Mutations in a nanobody against a PC4 domain protein

The target was the transcriptional coactivator p15 (PC4) C-terminal domain-containing protein from Rhodobacterales.

Target sequence: MTHQPIHKIRLGLITATIWDNDGFYSVDLSRSYRDKDGNWQNTATFSQADLLNIAKCAERAEIWISRKTHAAQ

Starting nanobody (VHH), numbered sequentially along the chain: QVQLVESGGGLVQPRGSLRLSCAASGFTFSTFAMSWYRQAPGKEREMVSTIMSGGGRTNYSDSVKGRFTISRDNAKNTVYLHMNSLKPEDTAVYYCNAIALADGPWGQGTQVTVSS

Every structure described here, and every gain or loss in binding, was computed rather than measured.

1. The starting binder, the first parent, was changed by R57L and I99E, and predicted binding was impaired. In CDR2, R57 had rested against the target's W19 and N21 and hydrogen-bonded to N21. In CDR3, I99 had lain against the target's I6 and K8, with a backbone hydrogen bond to K8. A leucine side chain cannot hydrogen-bond, and glutamate put a charge in place of a hydrocarbon group. Either could have mattered, but the design gave no reliable model of the complex.

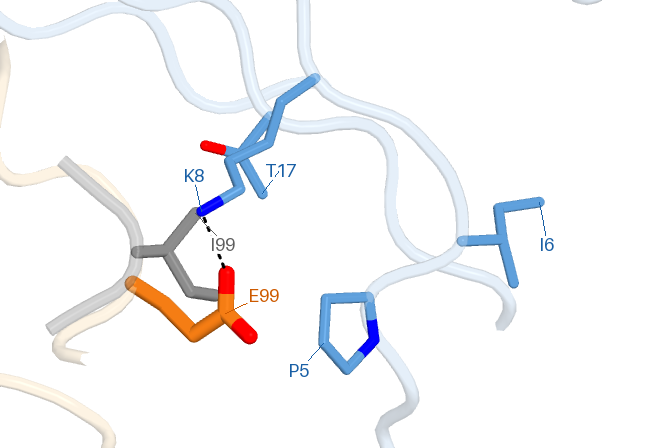
I99E beside target P5, I6, K8 and T17, with the old side chain gray, the new one orange and the target's residues blue. These views use one predicted model apiece and draw its polar contacts as dashes; the description keeps to bonds found in a majority of the models.

2. Under G26I and F32N, both in CDR1, the computed affinity moved sharply downward. The backbone of G26 had paired with that of the target's W40, while the ring of F32 had covered target W40, Q41 and N42. Isoleucine restricts backbone shapes that glycine allows, and asparagine offers much less surface than phenylalanine. The loop may therefore have lost its fit, although its new position could not be established.

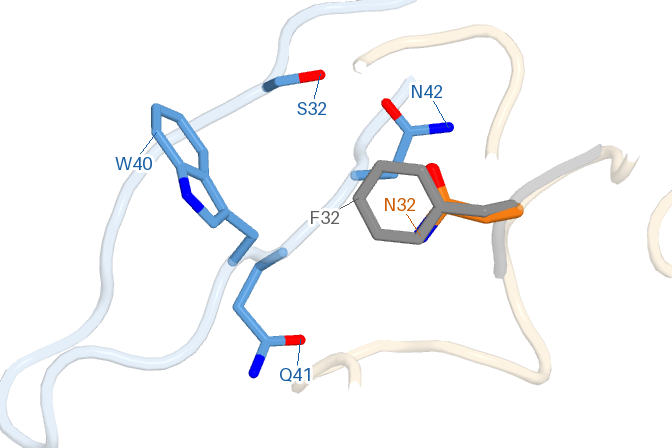
F32N, overlaid on the parent's pose, with target S32, W40, Q41 and N42.

3. Predicted affinity following I99F and A102Y turned out lower. In the parent's CDR3, I99 had met the target's I6 and K8, whereas A102 had only grazed K8. Aromatic rings might have enlarged these contacts, but no convincing bound arrangement emerged. One or both may have been too bulky to sit beside this target strand.

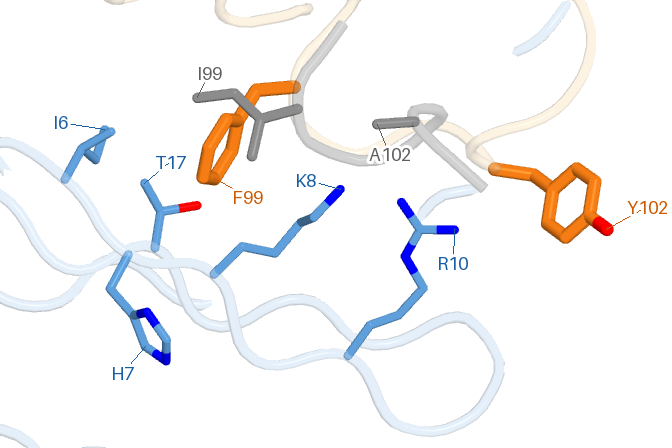
I99F and A102Y near target I6, H7, K8, R10 and T17.

4. The next design carried R57H and A100W, and what followed was a severe impairment of modelled binding. Histidine is shorter than arginine and may have been unable to replace it against the target's W19 and N21. Tryptophan may have crowded the spot where the backbone of A100, in CDR3, had hydrogen-bonded to target R10. Without a dependable structure, both explanations remained conjecture.

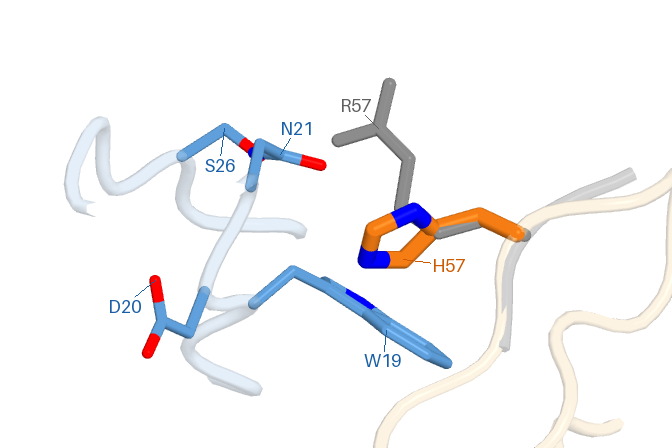
R57H, superimposed on the parent's pose, with target W19, D20, N21 and S26.

5. With N59I and A100V, the expected affinity fell steeply. N59 of CDR2 had touched the target's P5 and W19 while hydrogen-bonding to the backbone of target D20. Isoleucine could supply nonpolar contact but has no amide for that bond. Valine, meanwhile, added a branch beside the binder's backbone link to target R10. The binder could not be placed with confidence, and the two effects were not separable.

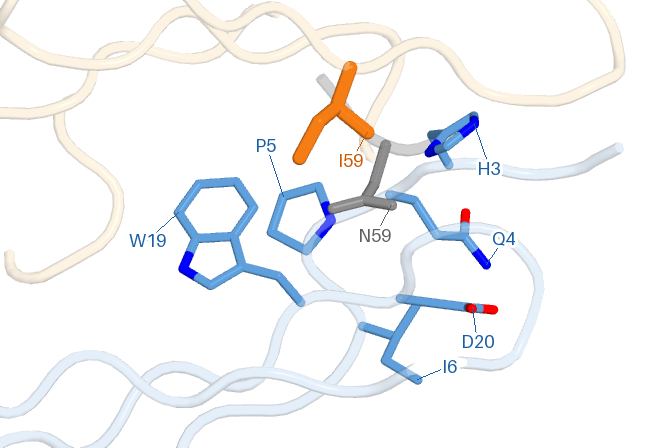
N59I among target residues including P5, I6, W19 and D20.

6. Computed affinity after T50V and A100G came out lower. T50 of CDR2 had sat against the target's P5, I6 and W19, a largely nonpolar patch that would seem to suit valine. Glycine at position 100 removed a methyl group and may have loosened the backbone that bonded to target R10. The modelled complex was too uncertain to show which mutation was responsible.

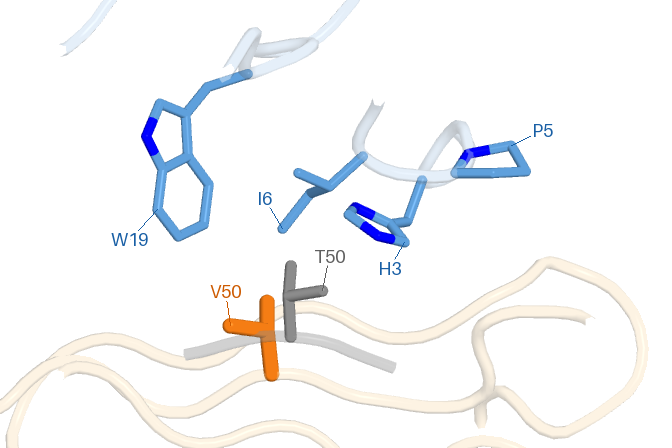
T50V with target H3, P5, I6 and W19.

7. CDR1 was altered by G26D and F27I, and predicted binding was greatly impaired. Both original residues had engaged the target's W40, G26 through a hydrogen bond between backbones and F27 through packing. No trustworthy pose was found. As in design 2, a flexible glycine and an aromatic ring were removed together, which suggested that at least one was needed for the fit around W40.

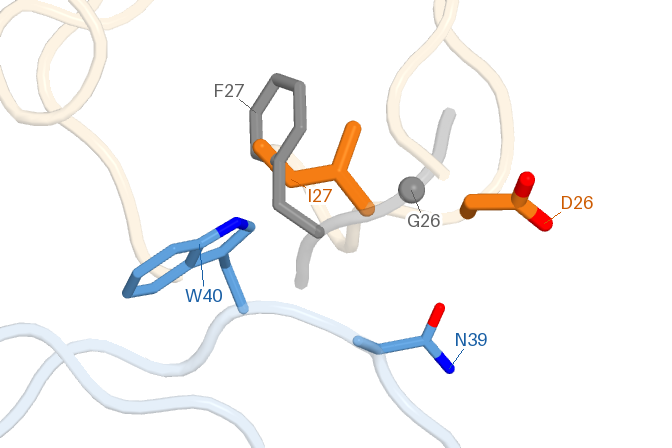
G26D and F27I, laid onto the parent's pose, beside target N39 and W40.

8. Under G26H and A100T, the modelled affinity moved downward. Both positions had bound through their backbones, G26 to the target's W40 and A100 to its R10. Such bonds can survive a mutation in principle, but only if the new side chain permits the same local shape. The bound geometry was unresolved, so the loss could not be assigned to either mutation alone.

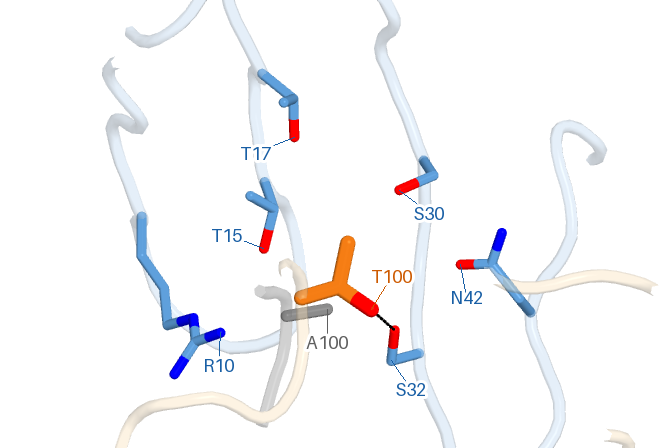
A100T with target R10, T15, T17, S30, S32 and N42.

9. Expected affinity following T28L and D103L turned out much lower. In CDR1, T28 had paired its backbone with the target's W40 and also hydrogen-bonded to target Q41. In CDR3, D103 had made only glancing contact with target R10. Loss of the threonine hydroxyl was a plausible cause, though removing a negative charge near arginine may also have counted. No secure model was available to distinguish them.

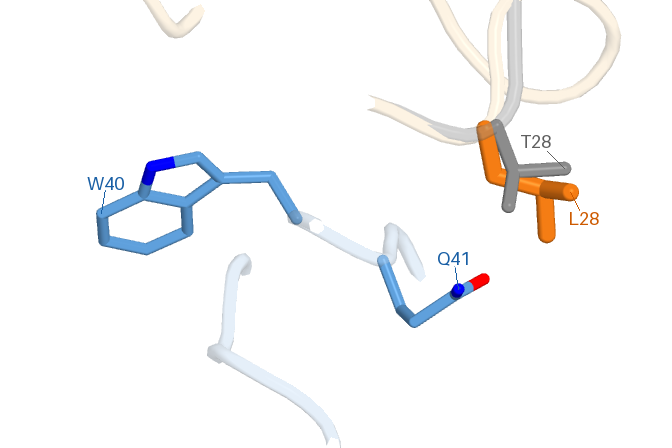
T28L, overlaid on the parent's pose, next to target W40 and Q41.

10. The binder, still the starting sequence, was changed by A102P alone, and predicted binding was enhanced. Where alanine had merely brushed the target's K8, proline lay against its L13, S32 and W40. The compact ring probably supplied useful nonpolar surface while stiffening CDR3. Elsewhere, the binder's T28 gained packing against target Q41, and its T31 settled against target N42 and hydrogen-bonded to that residue's backbone. Binder R57 and I99 ceased to pack against target N21 and K8, respectively. This design became the parent.

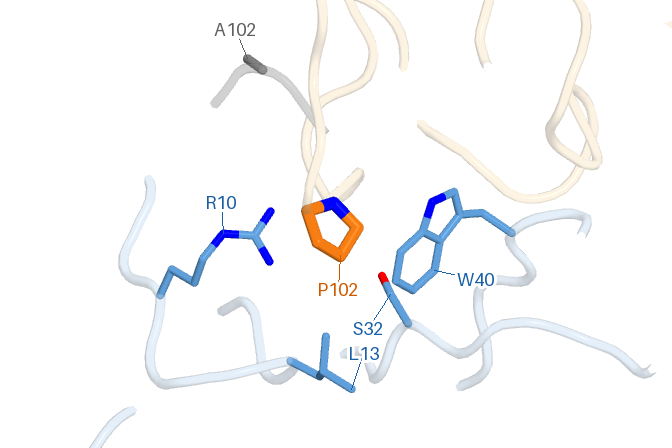
A102P, with the earlier binder laid onto the new pose, beside target R10, L13, S32 and W40.

11. Under T31L and A100T, the computed affinity moved upward. T100 kept what alanine had in this parent, namely backbone hydrogen bonds to the target's R10 and S32 and contact with its T15, and added a hydrogen bond to target N42. L31 retained its own backbone bond to N42 but gave up threonine's other contacts there. Packing of binder T28 on target Q41, and of binder P102 on target S32, also lapsed. The new hydroxyl at position 100 was the likelier source of the gain, although it was not tested alone. A100T had accompanied a loss in design 8, with a different partner and parent. Both mutations were carried forward.

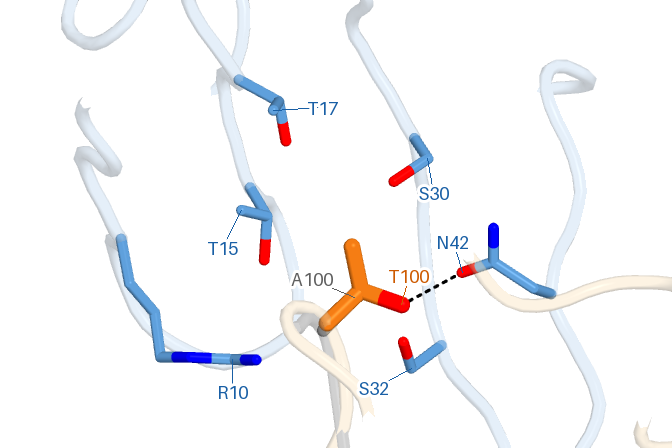
A100T among target R10, T15, T17, S30, S32 and N42.

12. Predicted affinity following R57Y proved far lower. Tyrosine still leaned on the target's W19, but the hydrogen bond that arginine had made to target N21 was gone. This single mutation indicated that contact with the tryptophan was not enough. The reach, charge or hydrogen bonding of arginine apparently mattered, a reading consistent with the designs that contained leucine or histidine here.

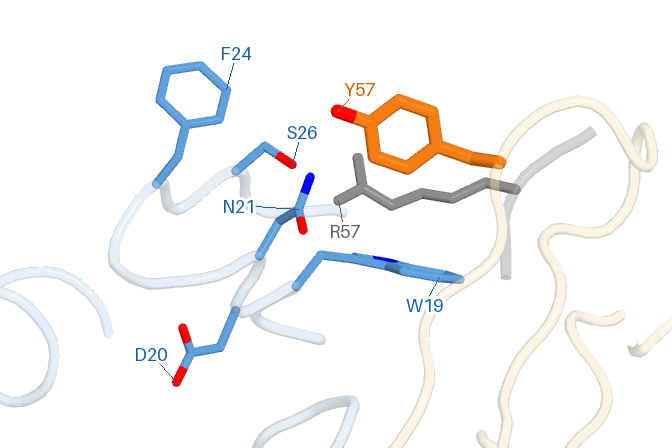
R57Y with target W19, D20, N21, F24 and S26.

13. The parent was changed by F32S, and the result was a large impairment of computed binding. Phenylalanine had spanned the target's W40, Q41 and N42, a surface that small, polar serine could hardly cover, and the design had no well-defined bound position. The ring thus appeared important in its own right, and its removal could have been enough to explain the loss in design 2.

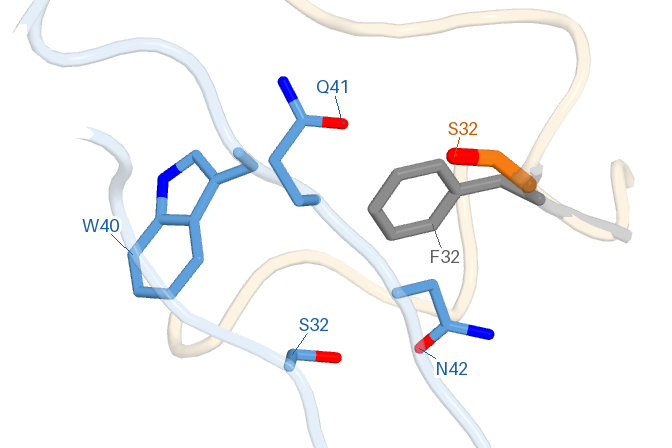
F32S, superimposed on the parent's pose, with target S32, W40, Q41 and N42.

14. With L31F and N59V, the modelled affinity dropped sharply. F31 kept the backbone bond to the target's N42 and added contact with its Q41. V59 lay against target P5, I6 and W19, but lacked the hydrogen bonds that asparagine had made to the backbone of P5 and D20. The binder's D62 also came close to the target's D22, bringing like charges together. The added packing evidently did not compensate, and the lost bonds and the repulsion were both plausible causes.

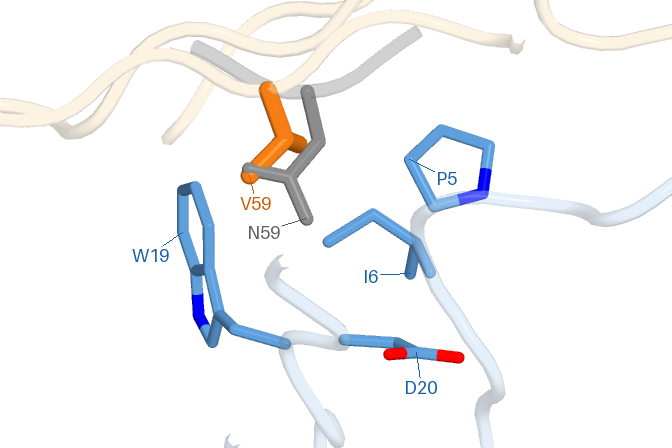
N59V beside target P5, I6, W19 and D20.

15. Expected affinity after T100A and L101N came out far lower. Restoring alanine removed the hydroxyl that had bonded to the target's N42. Asparagine put a polar amide where L101 had pressed against target W40, probably a poor match for the broad indole ring. The complex could not be modelled reliably, and either mutation or both may have loosened CDR3.

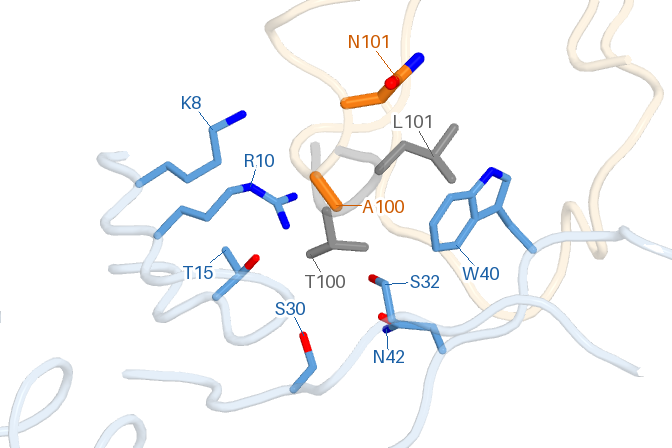
T100A and L101N, laid onto the parent's pose, with target residues including R10, T15, S32, W40 and N42.

16. The binder received M52R and L101I, and what followed for predicted binding was enhancement. In CDR2, R52 preserved methionine's contact with the target's W19 and added a salt bridge to target D28. Arginine suits such a site because its long side chain can lie along a ring while its charged tip meets a carboxylate. I101 stayed against target W40, though without leucine's backbone hydrogen bond to target R10. The salt bridge was the most apparent explanation, but no design isolated it. Both mutations passed into the new parent.

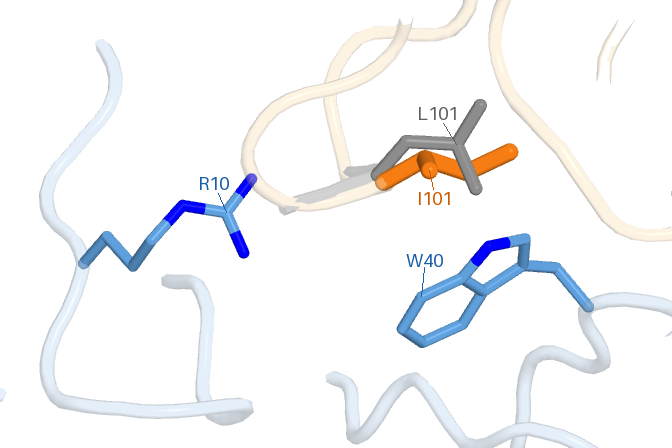
L101I with target R10 and W40.

17. Under F27H and N59F, the computed affinity moved steeply downward. Histidine offered a smaller, more polar ring where F27 had met the target's W40. Phenylalanine at position 59 added bulk beside target P5 and W19 and could not reproduce asparagine's bonds to the backbone of target P5 and D20. No credible pose emerged, but the result echoed the other designs with a nonpolar replacement for N59.

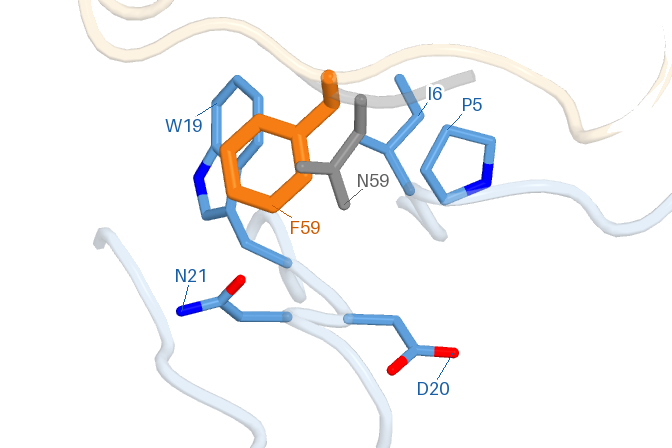
N59F near target P5, I6, W19, D20 and N21.

The best design overall was design 16, which carried T31L, M52R, A100T, L101I and A102P. Its predicted binding was far better than that of the starting nanobody, and its interface was modelled with confidence.

Final sequence: QVQLVESGGGLVQPRGSLRLSCAASGFTFSLFAMSWYRQAPGKEREMVSTIRSGGGRTNYSDSVKGRFTISRDNAKNTVYLHMNSLKPEDTAVYYCNAITIPDGPWGQGTQVTVSS

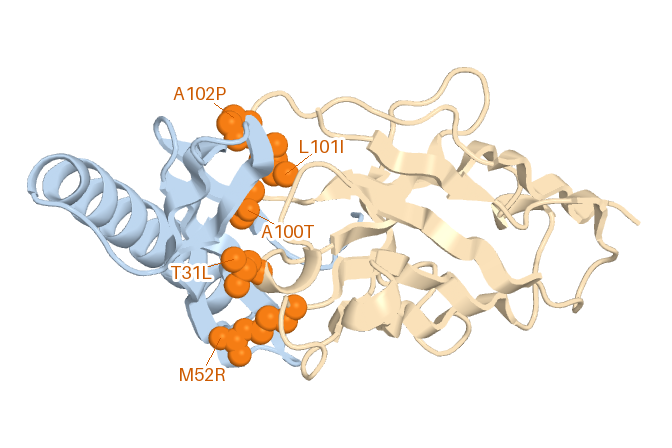
The whole final complex, with the target pale blue, the binder pale orange and the side chains that differ from the start as orange spheres.

The predictions favored a binder that enclosed the target's W40 and W19 with packing and nearby polar bonds. Around W40, they favored a CDR1 with G26 and T28 for backbone pairing and phenylalanines at positions 27 and 32, the evidence being clearest for F32. In CDR3, they favored proline at 102 against target L13 and W40, and an aliphatic side chain at 101. The preferred designs also kept I99 and had threonine at 100, where the backbone bonded to target K8, R10 and S32 and the hydroxyl reached target N42. Position 31 accepted leucine while keeping its backbone bond to N42.

Around the target's W19, the preference was for side chains that combined packing with polarity: arginine at 52 reaching target D28, asparagine at 59 bonding to the target backbone, and arginine at 57. The final model no longer showed R57 bonded to target N21, so that bond may not be the whole reason for its value. The binder's T50 and framework residues M47, S61 and D62 extended the interface over target H3, P5 and I6.

The clearest changes to avoid were serine at 32 and tyrosine at 57, each of which alone caused a large predicted loss. Designs also fared worse when they replaced G26, F27, T28 or I99, made position 59 nonpolar, made position 101 polar, or put tryptophan, valine or glycine at 100. Those mutations came only in pairs, so the case against each was less certain.